Design review of a nanobody against a Campylobacterales plasmid stabilization protein

Target sequence: MRIRRSSRFENELGEIIDYIAKDKKSAAKAFNRNLQSAIEKLIEHPSKGRLSEDGYRELVHKGYTVPYLIDDEVILILGIFNQNEWKQK

Starting nanobody: EVQLQASGGGLVQPGGSLRLSCAASGIIGSIDAMSWYRQAPGKQREVVATILEDGFTVYQDSVEGRFTISRDMAKNTVYLQMNSLKPEDTAVYFCNAITAAGGVDTYWGQGTQVTVSS

Computed backbone of the complex, before any changes:
């Protein structure tokens, strides 16, 4: 199992980190490290994220949702967004 | 309205080739992932190949080296070139598209039948 992060994920994460850093830079660094650690744990537990009705999975971390796909031996990280802004079933 | 239309299926002998096409229309914004899935009778639908917006590709082990996923970004169209076809490749093939901006939207096309028999 390996992880591939999309360009969208990288861009959206950067915006979140910048937002947090406006308040406290140390909090932004801690957020990024903890988020990356949570994502890397998917290597051992790829089905940890909630399975959606549409077949993609969601990893929730500190109020953010990380949508991902499991495709054979690759975990495809598609983005990151604020879970509290919108809920869809 | 969003529509995904898969085409290019057919009947072919073992060792033959087919090229599937899936055109996506009506999707607002960029498509983050496009995939081909297949479902054989009595089996669960399985992913065959995926291509990300940045061109990264991944294949199911059983098709790697024989199938090639590609895309035309201008037409929002994904292709699956299937070479060295085997009877176990017989299935209905579906295309799928995912957008991930601010939330996830998933779109499925109608299937196209691929039959590989001697």
């Amino acid at each position: 199992m390996r992880i591939r992060r999309s360009s969208r994920f990288e861009n959206e994460l950067g915006e979140i980190i910048d937002y947090i850093a406006k308040d406290k830079k140390s909090a932004a660094k801690a957020f990024n490290r903890n988020l990356q650690s949570a994502i890397e744990k998917l290597i051992e537990h790829p089905s940890k994220g909630r399975l959606s009705e549409d077949g993609y999975r969601e990893l929730v971390h500190k109020g953010y949702t990380v949508p991902y796909l499991i495709d054979d031996e690759v975990i495809l990280i598609l983005g990151i967004f604020n879970q509290n802004e919108w809920k869809q079933k | 309205e969003v529509q995904l239309q898969a085409s290019g299926g057919g009947l072919v002998q073992p060792g033959g080739s087919l090229r599937l096409s899936c055109a996506a229309s009506g999707i607002i914004g960029s498509i983050d992932a496009m995939s081909w899935y297949r479902q054989a009778p009595g089996k669960q639908r399985e992913v065959v190949a995926t291509i990300l917006e940045d061109g990264f590709t991944v294949y199911q082990d059983s098709v790697e080296g024989r199938f090639t996923i590609s895309r035309d970004m201008a037409k929002n169209t994904v292709y699956l070139q299937m070479n060295s076809l085997k009877p176990e490749d017989t299935a209905v093939y579906f295309c799928n598209a995912i957008t991930a901006a601010g939330g996830v939207d998933t779109y499925w096309g109608q299937g196209t039948q691929v039959t590989v028999s001697s």

The site lay mostly on the target's strands, where hydrophobic Val74, Leu76, Leu78 and Phe81 were bordered by charged Arg4, Arg8, Asp54 and Asp71. The binder's CDR2 covered the Leu76 side, CDR3 covered the Leu78 side, and CDR1 met Arg8. Numbering is sequential along each chain and follows no antibody scheme. All structures and binding changes were computed, and none was measured in the lab.

1. Changing binder Phe56 to Leu in CDR2 gave a large predicted loss against the starting design. The ring had rested against target Arg4 and Leu76, whereas leucine reached only Arg4. Binder Asp54 also lost its salt bridge to target Arg4, and binder Ala100 left target Leu78. A smaller, branched side chain probably covered this surface less well.

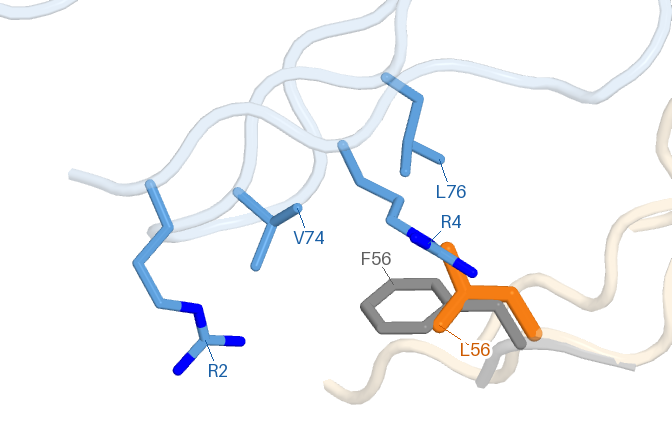
Binder Phe56 (gray) to Leu (orange), with target Arg2, Arg4, Val74 and Leu76 in blue. Each close-up shows one of several predicted models, with close polar atoms joined by dashes; the description keeps to bonds found in a majority of the models.

2. Binder Leu52 to Gln, also in CDR2, brought a large predicted loss. Leucine had contacted target Leu76, and the candidate could not be placed reliably on the target. A polar amide was plausibly a poor partner for that hydrophobic side chain.

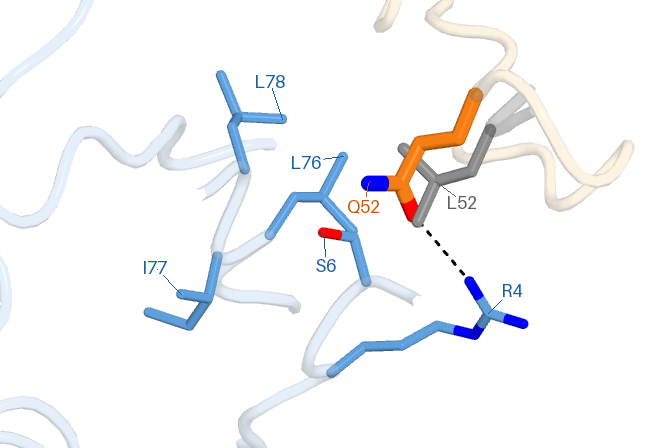
Binder Leu52 to Gln, with target Ser6, Leu76 and Leu78.

3. Mutating binder Asp54 to Tyr in CDR2 led to a predicted loss. A salt bridge with target Arg4 gave way to a hydrogen bond with the backbone of target Arg5 and contact with Ser6. These apparently did not make up for removing a negative charge near the arginines, or for adding a bulky ring.

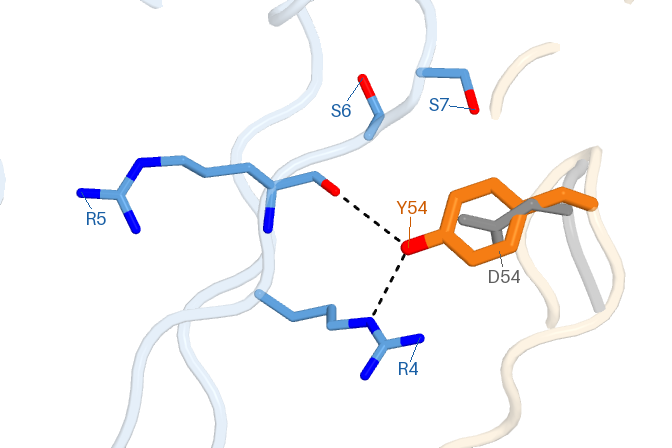
Binder Asp54 to Tyr, with target Arg4, Arg5 and Ser6.

4. Binder Asp54 to Gln and Val58 to Lys, both in CDR2, together produced a large predicted loss. The aspartate had paired with target Arg4, and the valine had lain against target Asp71 and Val74. No dependable complex emerged, and the effects of neutralizing one position and charging the other could not be separated.

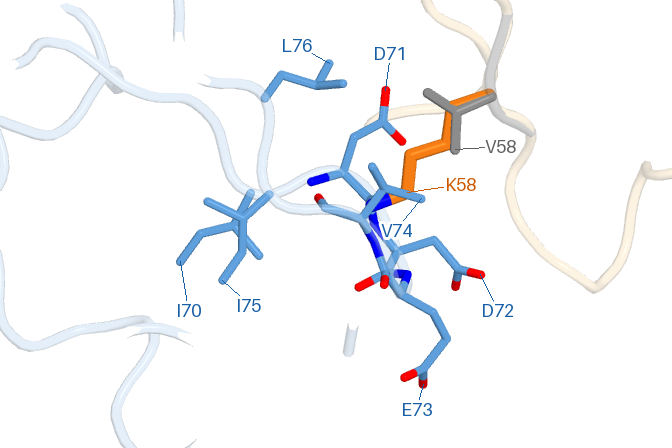
Binder Val58 to Lys, overlaid on the earlier pose, with target Asp71, Val74 and Leu76.

5. Binder Val58 to Ala gave a predicted gain and became the running best. Alanine kept the contacts with target Asp71 and Val74. Backbone hydrogen bonds appeared from binder Thr50 to target Asp71 and from binder Asp61 to target Asp72, and binder Trp108 gained a hydrogen bond to target Asp54. The shorter side chain may have let the chains settle closer.

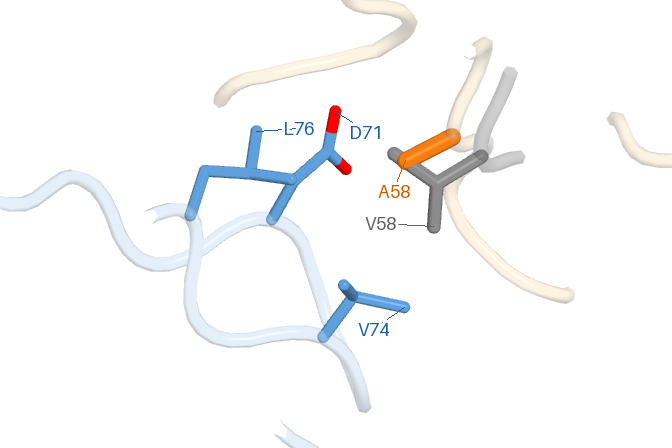
Binder Val58 to Ala, with target Asp71, Val74 and Leu76.

6. Combining binder Phe56 to Arg with Ala100 to Pro and Gly103 to Arg in CDR3 caused a large predicted loss. In the running best, Phe56 covered target Arg4, Val74 and Leu76, Ala100 met target Leu78, and Gly103 grazed target Phe81. The candidate's placement was uncertain. Repulsion from target Arg4 or a loop constrained by proline could have contributed.

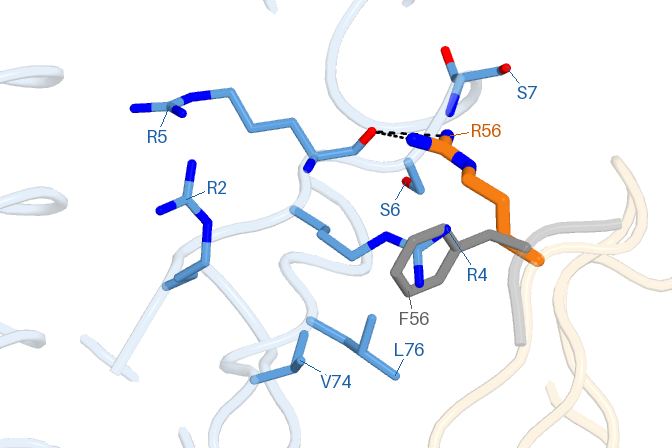
Binder Phe56 to Arg, with target Arg2, Arg4, Val74 and Leu76.

7. With binder Phe56 changed to Trp, the result was a large predicted loss. Tryptophan still touched target Arg4, Val74 and Leu76, and the only new feature was binder Asp61 approaching the similarly charged target Glu73. The contacts did not readily explain so large a drop.

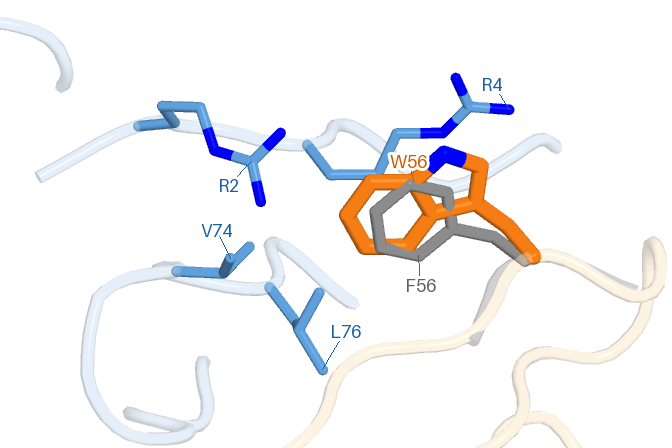
Binder Phe56 to Trp, with target Arg4, Val74 and Leu76.

8. Binder Phe56 to Asp came out as a large predicted loss, with no reliable binding arrangement. Aspartate might in principle pair with target Arg4, but a short, charged side chain was probably ill suited to replacing the ring over target Val74 and Leu76.

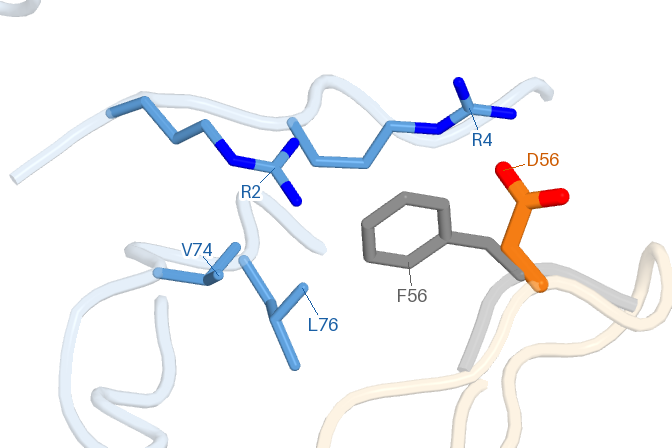
Binder Phe56 to Asp, overlaid on the earlier pose, with target Arg4, Val74 and Leu76.

9. A candidate carrying binder Ser30 to Arg in CDR1, plus Ile98 to Ser and Gly102 to Phe in CDR3, showed a large predicted loss. Ser30 had hydrogen-bonded to target Arg8, Ile98 had met target Leu78, and Gly102 had brushed target Glu12, Phe81 and Trp86. The new complex was too uncertain to read, though charge repulsion and reduced hydrophobic cover were both plausible.

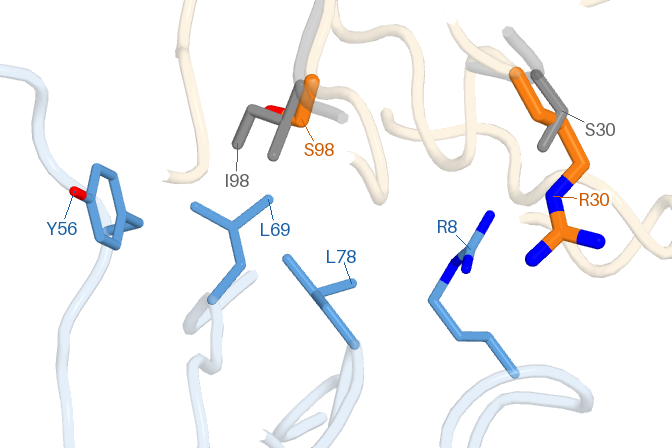
Binder Ile98 to Ser and Ser30 to Arg, overlaid on the earlier pose, with target Arg8, Tyr56, Leu69 and Leu78.

10. Binder Ala100 to Phe resulted in a predicted loss. The ring kept alanine's contact with target Leu78 and added Arg8, Pro67, Phe81 and Trp86. However, binder Ile98 left target Leu78, binder Val104 traded target Pro67 for Trp86, and binder Ser30 lost its bond to target Arg8. The ring seemed to win its contacts at its neighbors' expense.

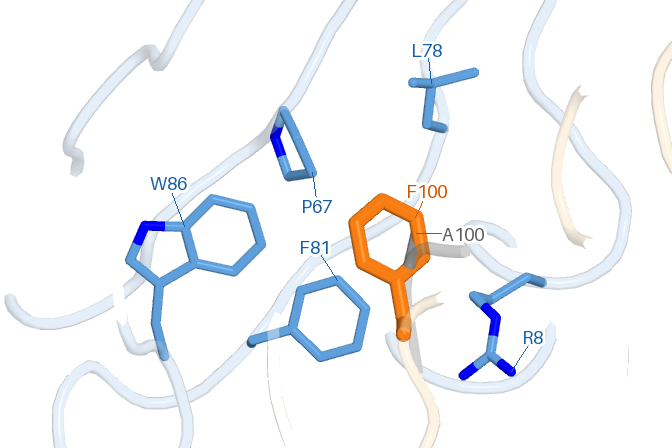
Binder Ala100 to Phe, with target Arg8, Pro67, Leu78, Phe81 and Trp86.

11. Binder Ser30 to Thr and Ser35 to Asp in CDR1, made with Phe56 to Asn, gave a large predicted loss. Ser30 had bonded to target Arg8, and Ser35 had only skimmed target Leu69. No trustworthy placement was found. Removing the ring at binder position 56 was a likely contributor, given the single mutations there.

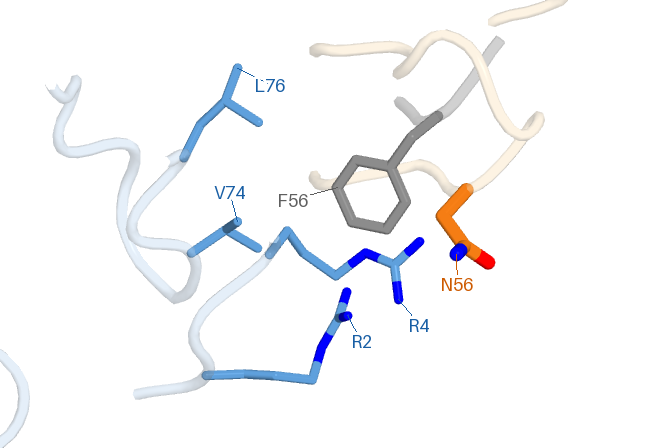
Binder Phe56 to Asn, with target Arg4, Val74 and Leu76.

12. In CDR2, binder Thr50 to Ala, Phe56 to Leu and Tyr59 to Leu amounted to a large predicted loss. Thr50 had hydrogen-bonded to target Asp71 and touched Leu76, while Tyr59 lay at the fringe of the site. The complex was poorly defined, but alanine lacks threonine's hydroxyl, and Leu56 had already been costly alone.

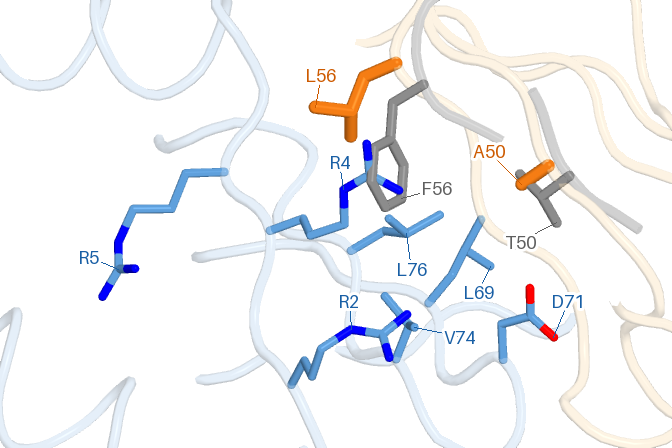
Binder Phe56 to Leu and Thr50 to Ala, with target Arg4, Asp71 and Leu76.

13. Binder Glu53 to Ala and Tyr59 to His, both in CDR2, yielded a predicted gain and joined Ala58 in the running best. Glu53 had grazed target Ser7, while alanine made no lasting contact. Histidine, like tyrosine, only brushed target Asp71 and Asp72, and binder Ser30 lost its bond to target Arg8. The contacts did not explain the gain, and neither mutation could be credited alone.

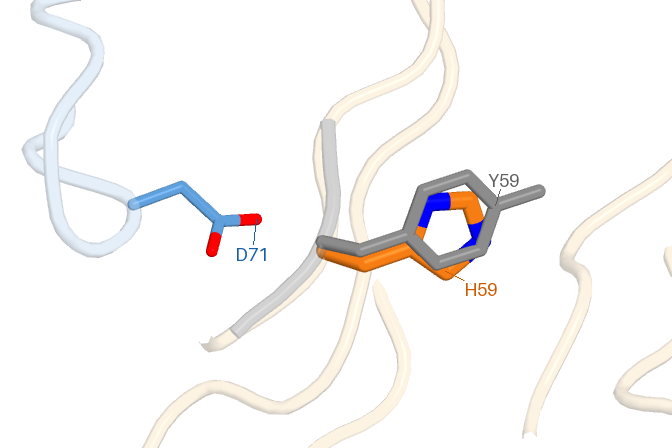
Binder Tyr59 to His, with target Asp71.

14. For binder Ala101 to Val with Gly103 to Phe in CDR3, the predicted loss was large. Valine turned a glancing contact with target Arg8 into a fuller one, while phenylalanine, like glycine, hardly reached target Phe81. These contacts offered no clear cause, although the loop may have needed glycine's flexibility.

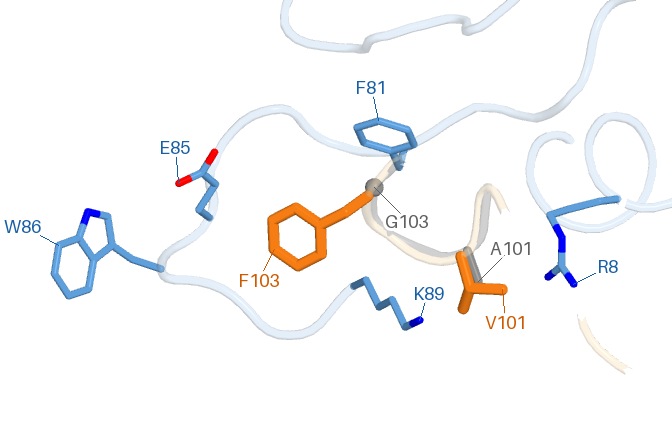
Binder Ala101 to Val and Gly103 to Phe, with target Arg8, Phe81 and Trp86.

15. Binder Met34 to Thr in CDR1, Asp54 to Glu and Ala100 to Val produced a predicted gain, and all were carried into the running best. Position 34 had no stable target contact before or after. Glu54 gave up the salt bridge to target Arg4, instead meeting target Ser6 and Ser7 and hydrogen-bonding to the latter's backbone. Val100 kept target Leu78, added Pro67 and Phe81, and made a backbone hydrogen bond to Arg8. Valine may have filled this patch without crowding it, but its share of the gain was not isolated.

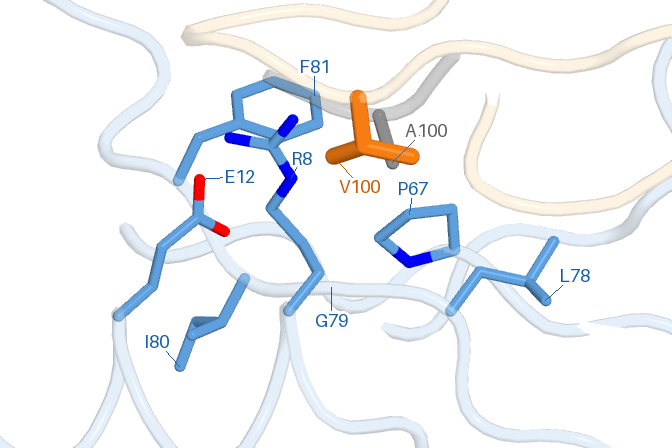
Binder Ala100 to Val, with target Arg8, Pro67, Leu78 and Phe81.

16. Changing binder Glu54 to His, along with Val104 to Trp and Thr106 to Arg in CDR3, led to a large predicted loss. Glu54 had met target Ser6 and Ser7, Val104 had sat against target Tyr56, Pro67 and Phe81, and Thr106 had hydrogen-bonded to target Asp54. The candidate found no convincing fit, perhaps because of the added bulk.

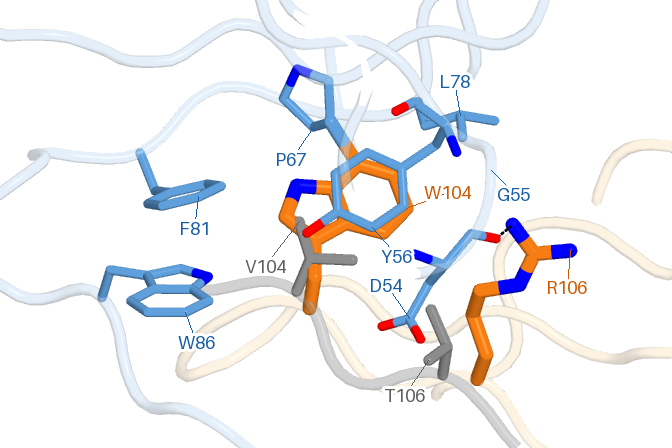
Binder Val104 to Trp and Thr106 to Arg, with target Asp54, Tyr56, Pro67 and Phe81.

17. Binder Thr50 to Phe with Val100 to Tyr gave a large predicted loss. Thr50 had bonded to target Asp71 and touched Leu69 and Leu76, while Val100 had occupied the patch around target Leu78. The new contacts could not be established. Either ring may have been too large, and phenylalanine also removed a hydrogen-bonding hydroxyl.

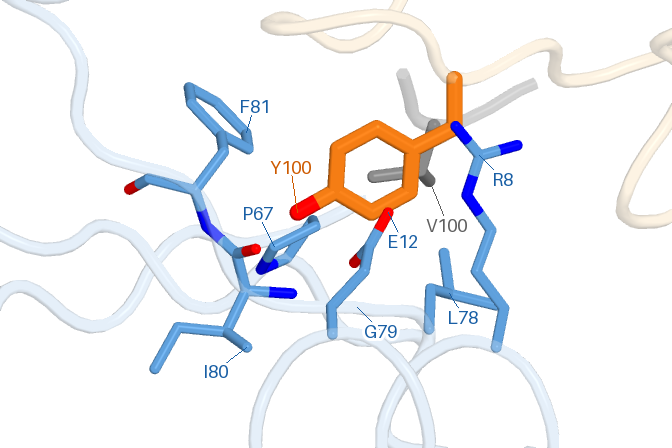
Binder Val100 to Tyr, with target Arg8, Pro67, Leu78 and Phe81.

The best design overall was candidate 15, a large predicted gain over the start with a confidently modelled interface. It carried binder Met34 to Thr, Glu53 to Ala, Asp54 to Glu, Val58 to Ala, Tyr59 to His and Ala100 to Val.

Final nanobody: EVQLQASGGGLVQPGGSLRLSCAASGIIGSIDATSWYRQAPGKQREVVATILAEGFTAHQDSVEGRFTISRDMAKNTVYLQMNSLKPEDTAVYFCNAITVAGGVDTYWGQGTQVTVSS

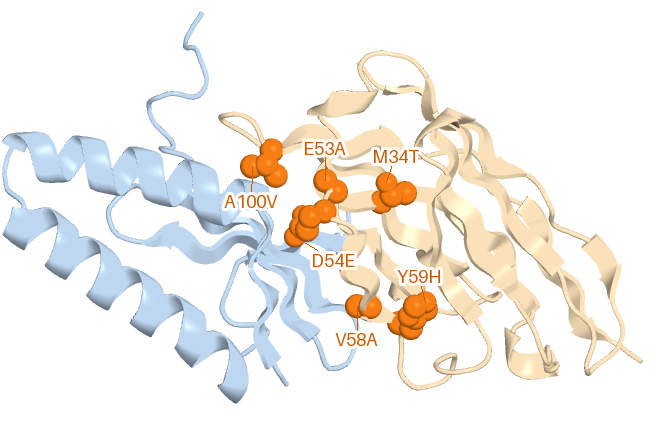
The final complex, with the target pale blue, the binder pale orange and side chains that differ from the start as orange spheres.

In CDR2, the predictions favored binder Phe56 over target Arg4, Val74 and Leu76. Leucine, tryptophan and aspartate each caused a large predicted loss there. They also favored hydrophobic Leu52 and small Ala58, the only mutation to give a gain alone. Every running best kept an acidic residue at binder position 54, though its salt bridge was dispensable, and kept binder Thr50 hydrogen-bonded to target Asp71.

In CDR3, the favored design used medium-sized hydrophobic side chains, Ile98, Val100 and Val104, against target Tyr56, Pro67, Leu78 and Phe81. At the edges, binder Asp32 paired with target Arg8, and binder Thr106 and Trp108 hydrogen-bonded to target Asp54. The predictions argued against replacing binder Phe56, putting glutamine at position 52 or adding an aromatic ring at 54 or 100. New arginines or lysines, and bulky residues elsewhere in CDR3, also accompanied losses, but were tried only in combination.